# Nanobody changes at the surface of the sugar 3,4-ketoisomerase QdtA

Target, a bacterial sugar 3,4-ketoisomerase QdtA cupin domain-containing protein: MTPSKKLDPKTVVQLPAPFRDDRGMIQNLVDLPLGSALVIHSKKGAVRGNHYHKTDFHYSWLHSGRMIYAHRPVGSTEAPQQWIITPGTLFYSPPMFEHVMVFTEDSVLFVVARNDRHAPDYEADIVRIPPMKVSPEQ

Starting nanobody (VHH): QLQLVESGGGLVQAGGSLRLSCTASGSIDAAGWFRQGPGKEREFVAVITDDGDFTYYVDSVKGRFTISRDNAKNTLYLQMNSLKSEDTAVYYCAAPNPSSGDGSLYWGKGTRVTVSS

The site combined loops with exposed strand residues. Binder Asp53 and Thr55 paired with the backbone of Leu7 in the target's N-terminal loop, while binder Phe54 and Tyr56 covered a hydrophobic patch including target Leu32, Phe57, Tyr92 and Phe97. Binder Asp50 formed a salt bridge with target Arg114, and the nanobody's CDR3 loop lay against target Tyr52 and Lys54.

All structures and effects on binding were computed, and none was tested experimentally. Numbering is sequential along each chain, not by an antibody scheme.

## G52E, D53V and G101L

The mutant with G52E and D53V in CDR2 and G101L in CDR3 scored about level with the starting design, which was kept. None of the new residues made a lasting contact, and binder positions 53 and 55 stopped pairing with the backbone of target Leu7. The contacts did not explain why these losses cost so little.

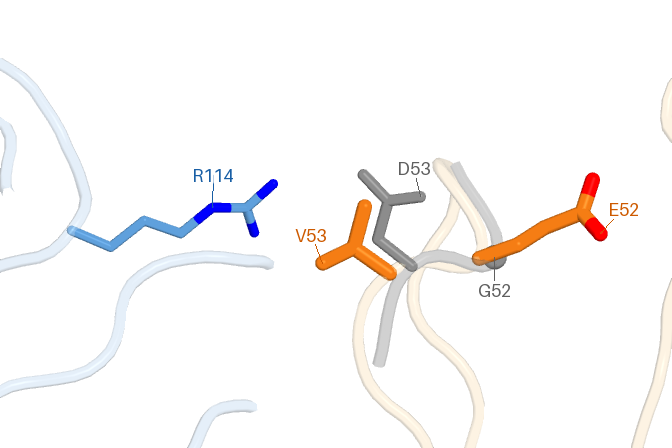
D53V and G52E with target Arg114, the old binder laid onto the new pose; old side chains are gray, new ones orange and target residues blue. Each close-up shows one of several predicted models, with close polar atoms joined by dashes; the text counts only contacts that most of the models share.

## D29L and T55Y

With D29L and T55Y, predicted affinity was higher, and this became the best design so far. In CDR1, Asp29 had touched target Thr55; Leu29 also reached target Lys54, whose hydrocarbon stem could suit a nonpolar neighbor. Binder Tyr55 traded threonine's bonds to target Leu7 for a hydrogen bond to the target Lys6 backbone and packing against Lys6 and Asp8. Either change could have supplied the gain.

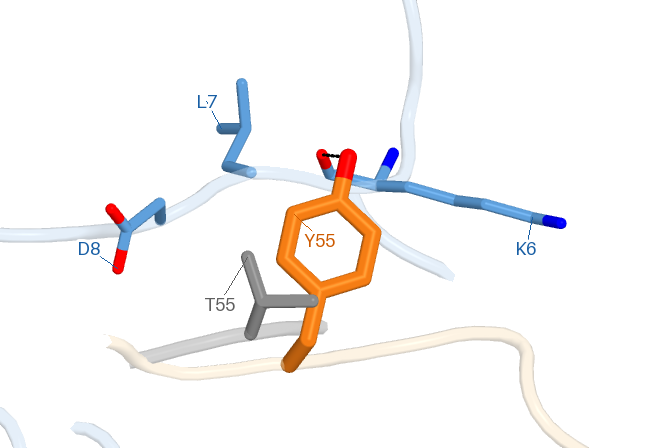
T55Y beside target Lys6, Leu7 and Asp8.

## D53E and N97W

D53E with N97W scored below the best design so far and was dropped. Binder Asp53 had only grazed target Lys6, whereas Asn97 in CDR3 had bonded through its backbone to target Lys54. A bulky tryptophan may have disturbed that loop, but the mutant could not be placed reliably on the target.

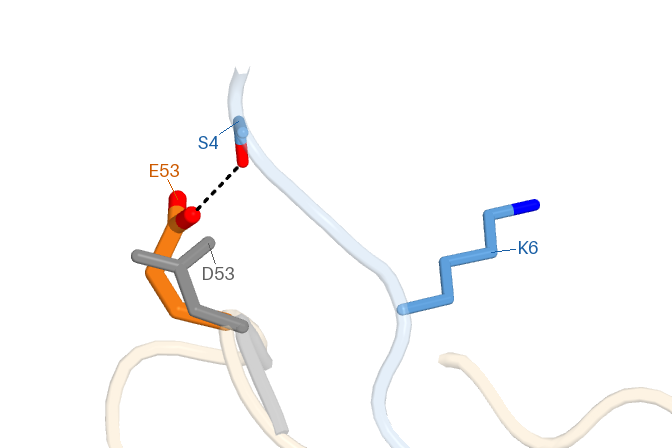
D53E with target Ser4 and Lys6.

## F54V, A94I and L105D

Combining F54V, A94I and L105D gave far lower predicted affinity. Binder Phe54 had rested against target Leu32 and Phe57, binder Leu105 against target Val74, and binder Ala94 just within reach of target Met96. Shrinking one hydrophobic side chain and charging another plausibly hurt, although the modeled complex was too uncertain to show new contacts.

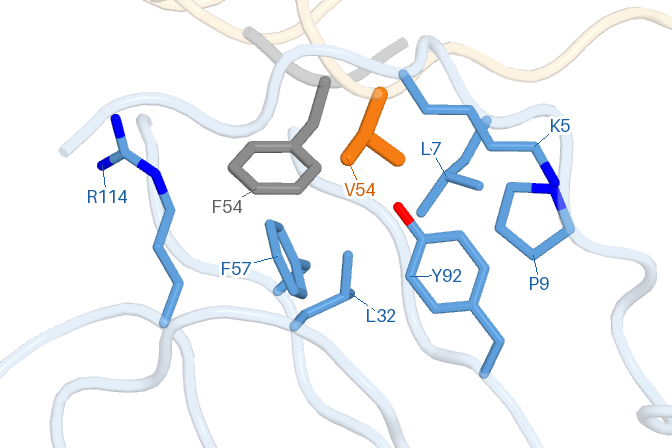
F54V among target Lys5, Leu7, Pro9, Leu32, Phe57, Tyr92 and Arg114.

## Y55N and L105I

The Y55N and L105I mutant scored above the best design so far and replaced it, carrying Leu29, Asn55 and Ile105 forward. Asn55 gave up tyrosine's contacts with target Lys6 and Asp8 but restored backbone pairing with target Leu7. Ile105 kept leucine's contact with target Val74 and added target Tyr52, perhaps because its branching fitted that surface more closely. The two contributions were not separated.

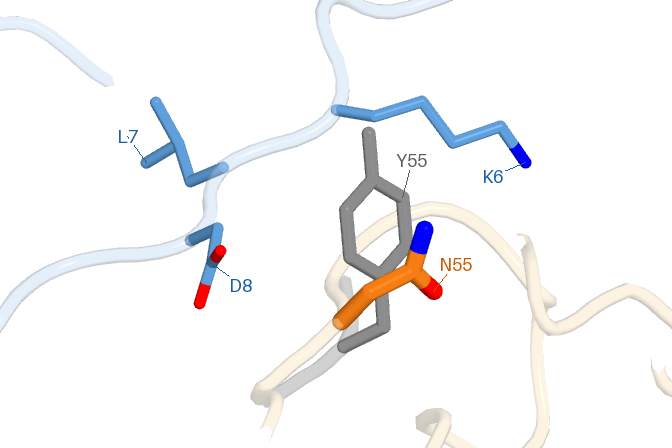
Y55N beside target Lys6, Leu7 and Asp8.

## N55T and I105L

Two reversions, N55T and I105L, left predicted affinity far lower. Binder Thr55 lacked asparagine's backbone bond to target Leu7, while binder Leu105 lost target Tyr52 and only brushed Val74 and Met96. The whole nanobody shifted, taking its Ala30 away from target Lys54 and Pro95. New contacts from binder Phe34 and Phe54 apparently did not compensate.

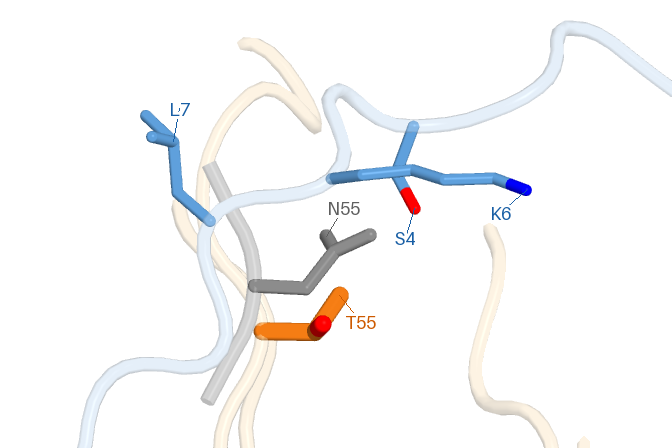
N55T with target Ser4, Lys6 and Leu7.

## D50Y, N55T and G103S

Together, D50Y, N55T and G103S scored far below the best design so far. Neutral Tyr50 lost aspartate's salt bridge to target Arg114 and found no stable partner, and binder position 55 again lost its bond to target Leu7. Binder Ser103 preserved glycine's backbone bond to target Tyr52, making the other changes the likelier causes.

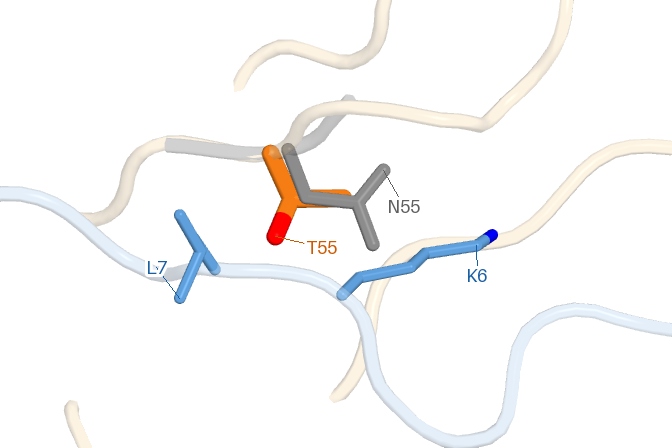
N55T next to target Lys6 and Leu7.

## Y56H and N97L

Predicted affinity was far lower after Y56H and N97L. Binder Tyr56 had nestled among target Pro9, Tyr92, Pro94 and Phe97 and hydrogen-bonded to target Thr11. The smaller histidine retained packing only with Pro94 and Phe97 and bonded to the Pro9 backbone, probably leaving the patch underfilled. Binder Leu97 also lost asparagine's backbone bond to target Lys54.

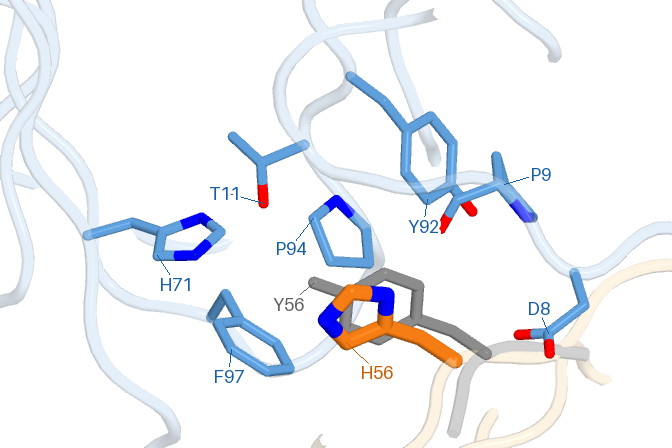
Y56H among target Asp8, Pro9, Thr11, His71, Tyr92, Pro94 and Phe97.

## P96G and S99D

The CDR3 changes P96G and S99D produced a mutant that scored far below the best design so far. Pro96 had lain against target Lys54 and Met96, and the Ser99 backbone had bonded to that lysine. Replacing rigid proline with flexible glycine may have loosened the loop, but no dependable binding geometry emerged.

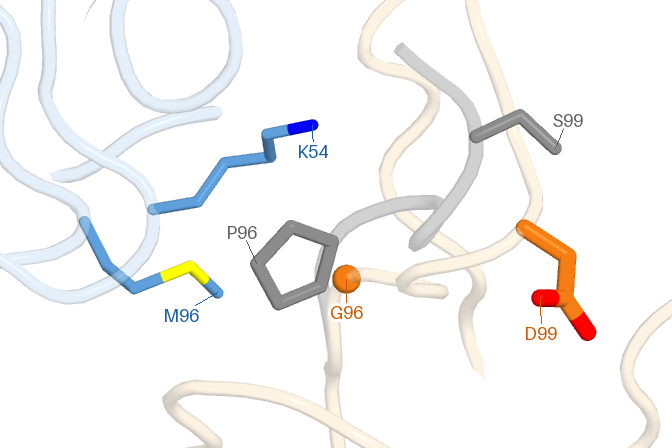
P96G and S99D with target Lys54 and Met96.

## L29D and D50G

L29D plus D50G lowered predicted affinity. Binder Asp29 kept target Thr55 but lost Lys54, as did the backbones of binder Ala30 and Ser99. Gly50 had no side chain to pack against target Thr55 or pair with target Arg114. Lost nonpolar contact and lost charge pairing may both have contributed.

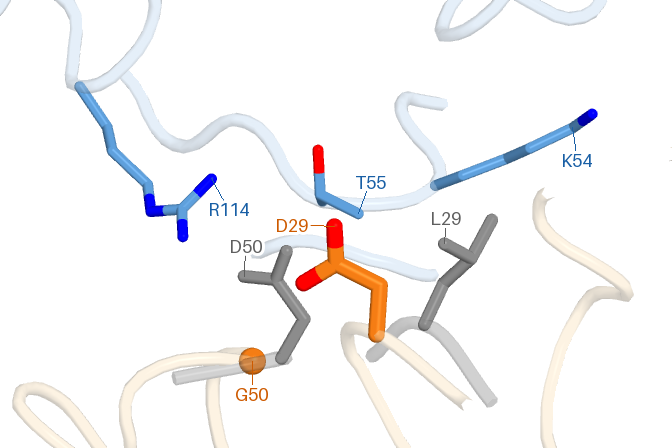
L29D and D50G with target Lys54, Thr55 and Arg114.

## N55W, Y56D and A95V

The mutant carrying N55W, Y56D and A95V scored far below the best design so far. Binder Trp55 leaned on target Lys6 instead of pairing with Leu7. Asp56 lost nearly all of tyrosine's contacts, consistent with a short, charged group being ill suited to prolines and aromatic rings. Binder Val95 lost alanine's marginal contact with target Met96.

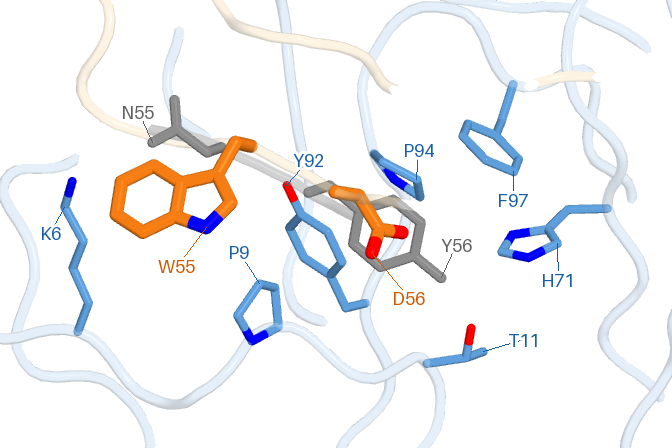
Y56D and N55W among target Lys6, Pro9, Thr11, His71, Tyr92, Pro94 and Phe97.

## V47W and F54L

With V47W and F54L, predicted affinity was far lower. Binder Trp47 contacted target Met96 as valine had, gaining no partner for its bulk. Binder Leu54 kept target Phe57 but lost Leu7 and Leu32. Binder Ala30 also lost its bond to target Lys54, and binder Ile105 its packing with target Tyr52, suggesting a wider disturbance.

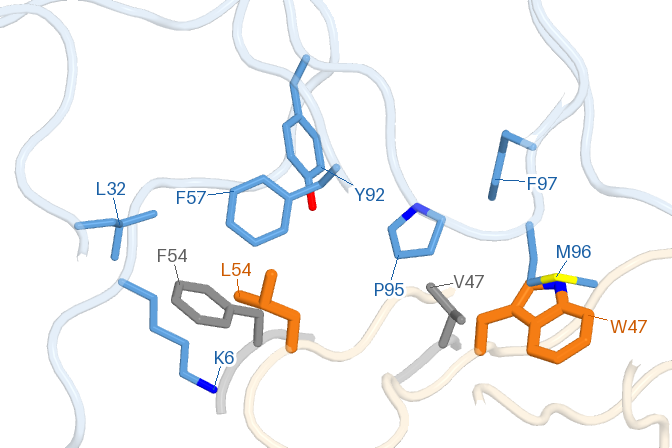
F54L and V47W with target Lys6, Leu32, Phe57, Tyr92, Pro95, Met96 and Phe97.

## D50W, N55T and D102G

D50W, N55T and D102G together scored far below the best design so far. The replaced residues had supplied, respectively, the salt bridge to target Arg114 and backbone bonds to target Leu7 and Lys54. Tryptophan could not provide aspartate's charge, a plausible cost, but the mutant's placement was too uncertain to say more.

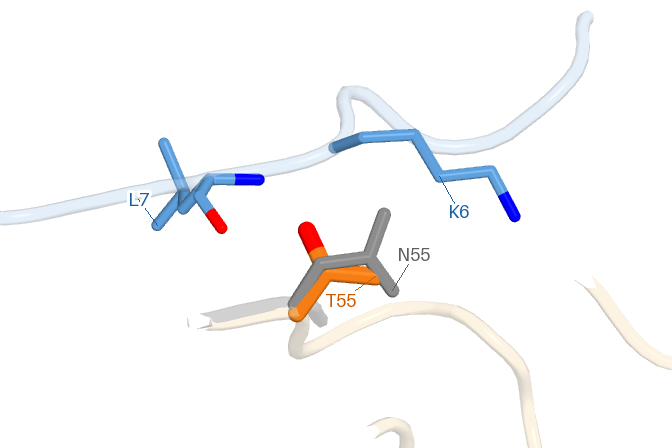
N55T with target Lys6 and Leu7, the mutant laid onto the earlier design's pose.

## L29D and N55T

Pairing L29D with N55T gave far lower predicted affinity. Binder Asp29 lost leucine's packing against target Lys54, and binder Thr55 only skimmed target Leu7, where asparagine had made a backbone bond. Loosening contact with both target loops at once may explain the large drop.

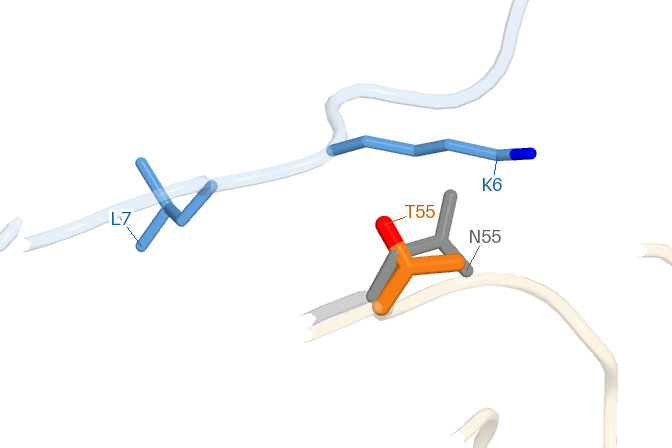
N55T alongside target Lys6 and Leu7.

## L29N, A30W and S99K

The L29N, A30W and S99K mutant scored far below the best design so far. Binder Leu29 had packed against target Lys54, and the backbones of binder Ala30 and Ser99 had bonded to it. Ala30 had also fitted against target Pro95 and Met96, where tryptophan may have lacked room. Without a trustworthy model of the complex, that remained a guess.

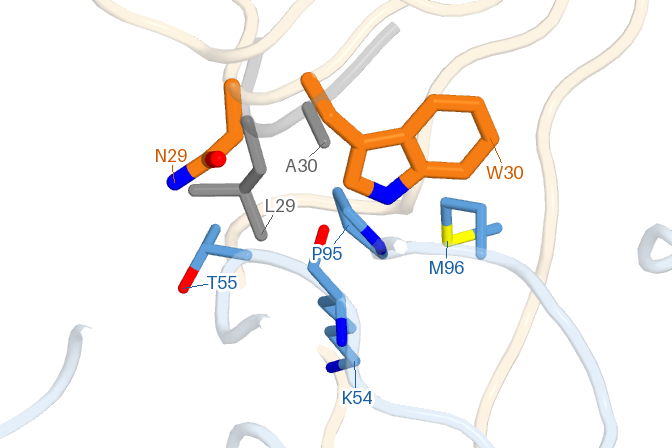
A30W and L29N with target Lys54, Thr55, Pro95 and Met96.

## L29R, T49V and G52T

After L29R, T49V and G52T, predicted affinity was lower. Binder Arg29 lost target Lys54 and brought a positive charge near target Arg114, probably causing repulsion, while neighboring binder Ala30 lost its contacts. Binder Val49 exchanged target Phe57 for Thr55 and Pro95. Binder Thr52 lay against Arg114, whereas glycine's backbone had bonded to target Lys6.

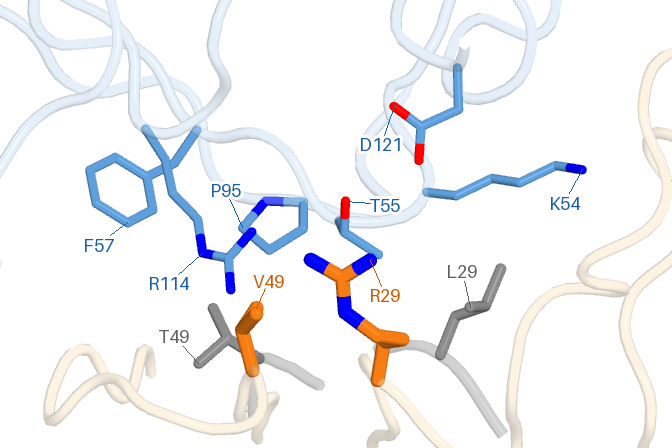
T49V and L29R among target Lys54, Thr55, Phe57, Pro95, Arg114 and Asp121.

## F54I, N55T and S99K

F54I, N55T and S99K together scored above the best design so far, and all were carried forward. Binder Ile54 kept target Leu7 and Phe57 and traded Leu32 for Pro9 and Tyr92. Binder Thr55 retained backbone pairing with target Leu7 and also bonded to it through its side chain, and binder Asp53 rejoined the pairing. Binder Lys99 preserved serine's backbone bond to target Lys54.

Every earlier mutant containing N55T or S99K had fared poorly. Ile54 may have seated CDR2 so that threonine could bond, but no mutant isolated that effect.

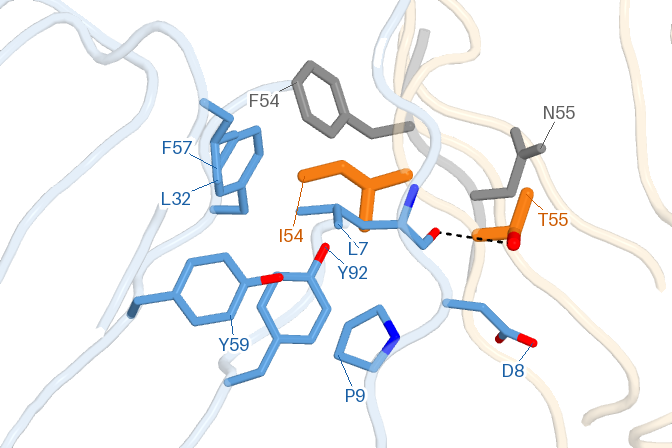
F54I and N55T with target Leu7, Asp8, Pro9, Leu32, Phe57, Tyr59 and Tyr92.

## V47L and D102S

V47L with D102S had lower predicted affinity and was not kept. Binder Leu47 added target Pro95 and Phe97 to valine's contact with Met96, and binder Ser102 maintained the backbone bond to target Lys54. These contacts did not explain the decline, though removing a negative charge near that lysine might have mattered.

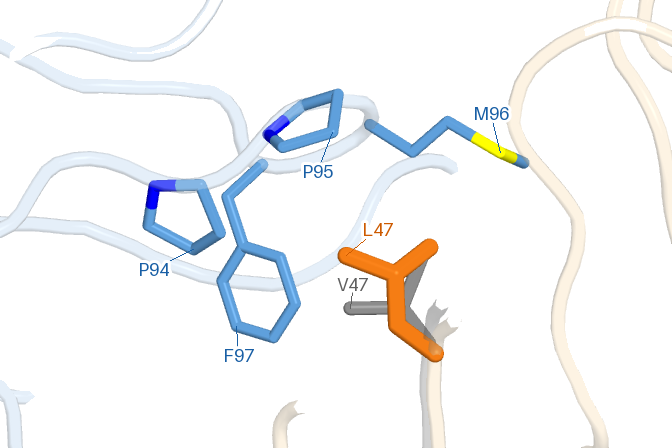
V47L beside target Pro94, Pro95, Met96 and Phe97.

## The resulting design and the target's preferences

The best design overall: QLQLVESGGGLVQAGGSLRLSCTASGSILAAGWFRQGPGKEREFVAVITDDGDITYYVDSVKGRFTISRDNAKNTLYLQMNSLKSEDTAVYYCAAPNPKSGDGSIYWGKGTRVTVSS

It differed from the start by D29L, F54I, S99K and L105I, position 55 having returned to threonine. Its predicted affinity was far higher than that of the starting design, and its interface was modeled with confidence.

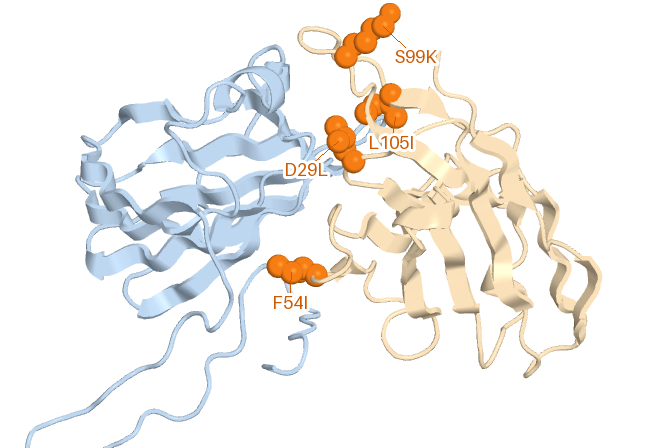
The whole final complex, with the target pale blue, the binder pale orange and side chains that differ from the start as orange spheres.

On the target's hydrophobic patch, the predictions favored binder Ile54 and a large, hydrogen-bonding aromatic at 56, where tyrosine finally bonded to target Thr11 and His71. They also favored an acidic binder Asp50 opposite target Arg114. Binder Asp53 and Thr55 paired with the target Leu7 backbone, although the preferred residue at 55 appeared to depend on its surroundings.

Around target Lys54, the favored arrangement was a nonpolar binder Leu29, a small Ala30 and a rigid Pro96, with backbone bonds from binder positions 97, 99 and 102. Branched, hydrophobic binder Ile105 spanned target Tyr52 and Val74.

The predictions disfavored binders with polar or charged residues at 29, added bulk at 30 or 47, no acid at 50, smaller residues at 56, glycine at 96 or aspartate at 105. Hydrophobicity at 54 was no guarantee, since mutants with valine or leucine there fared poorly. Because changes always came in groups, each of these preferences was inferred from combinations.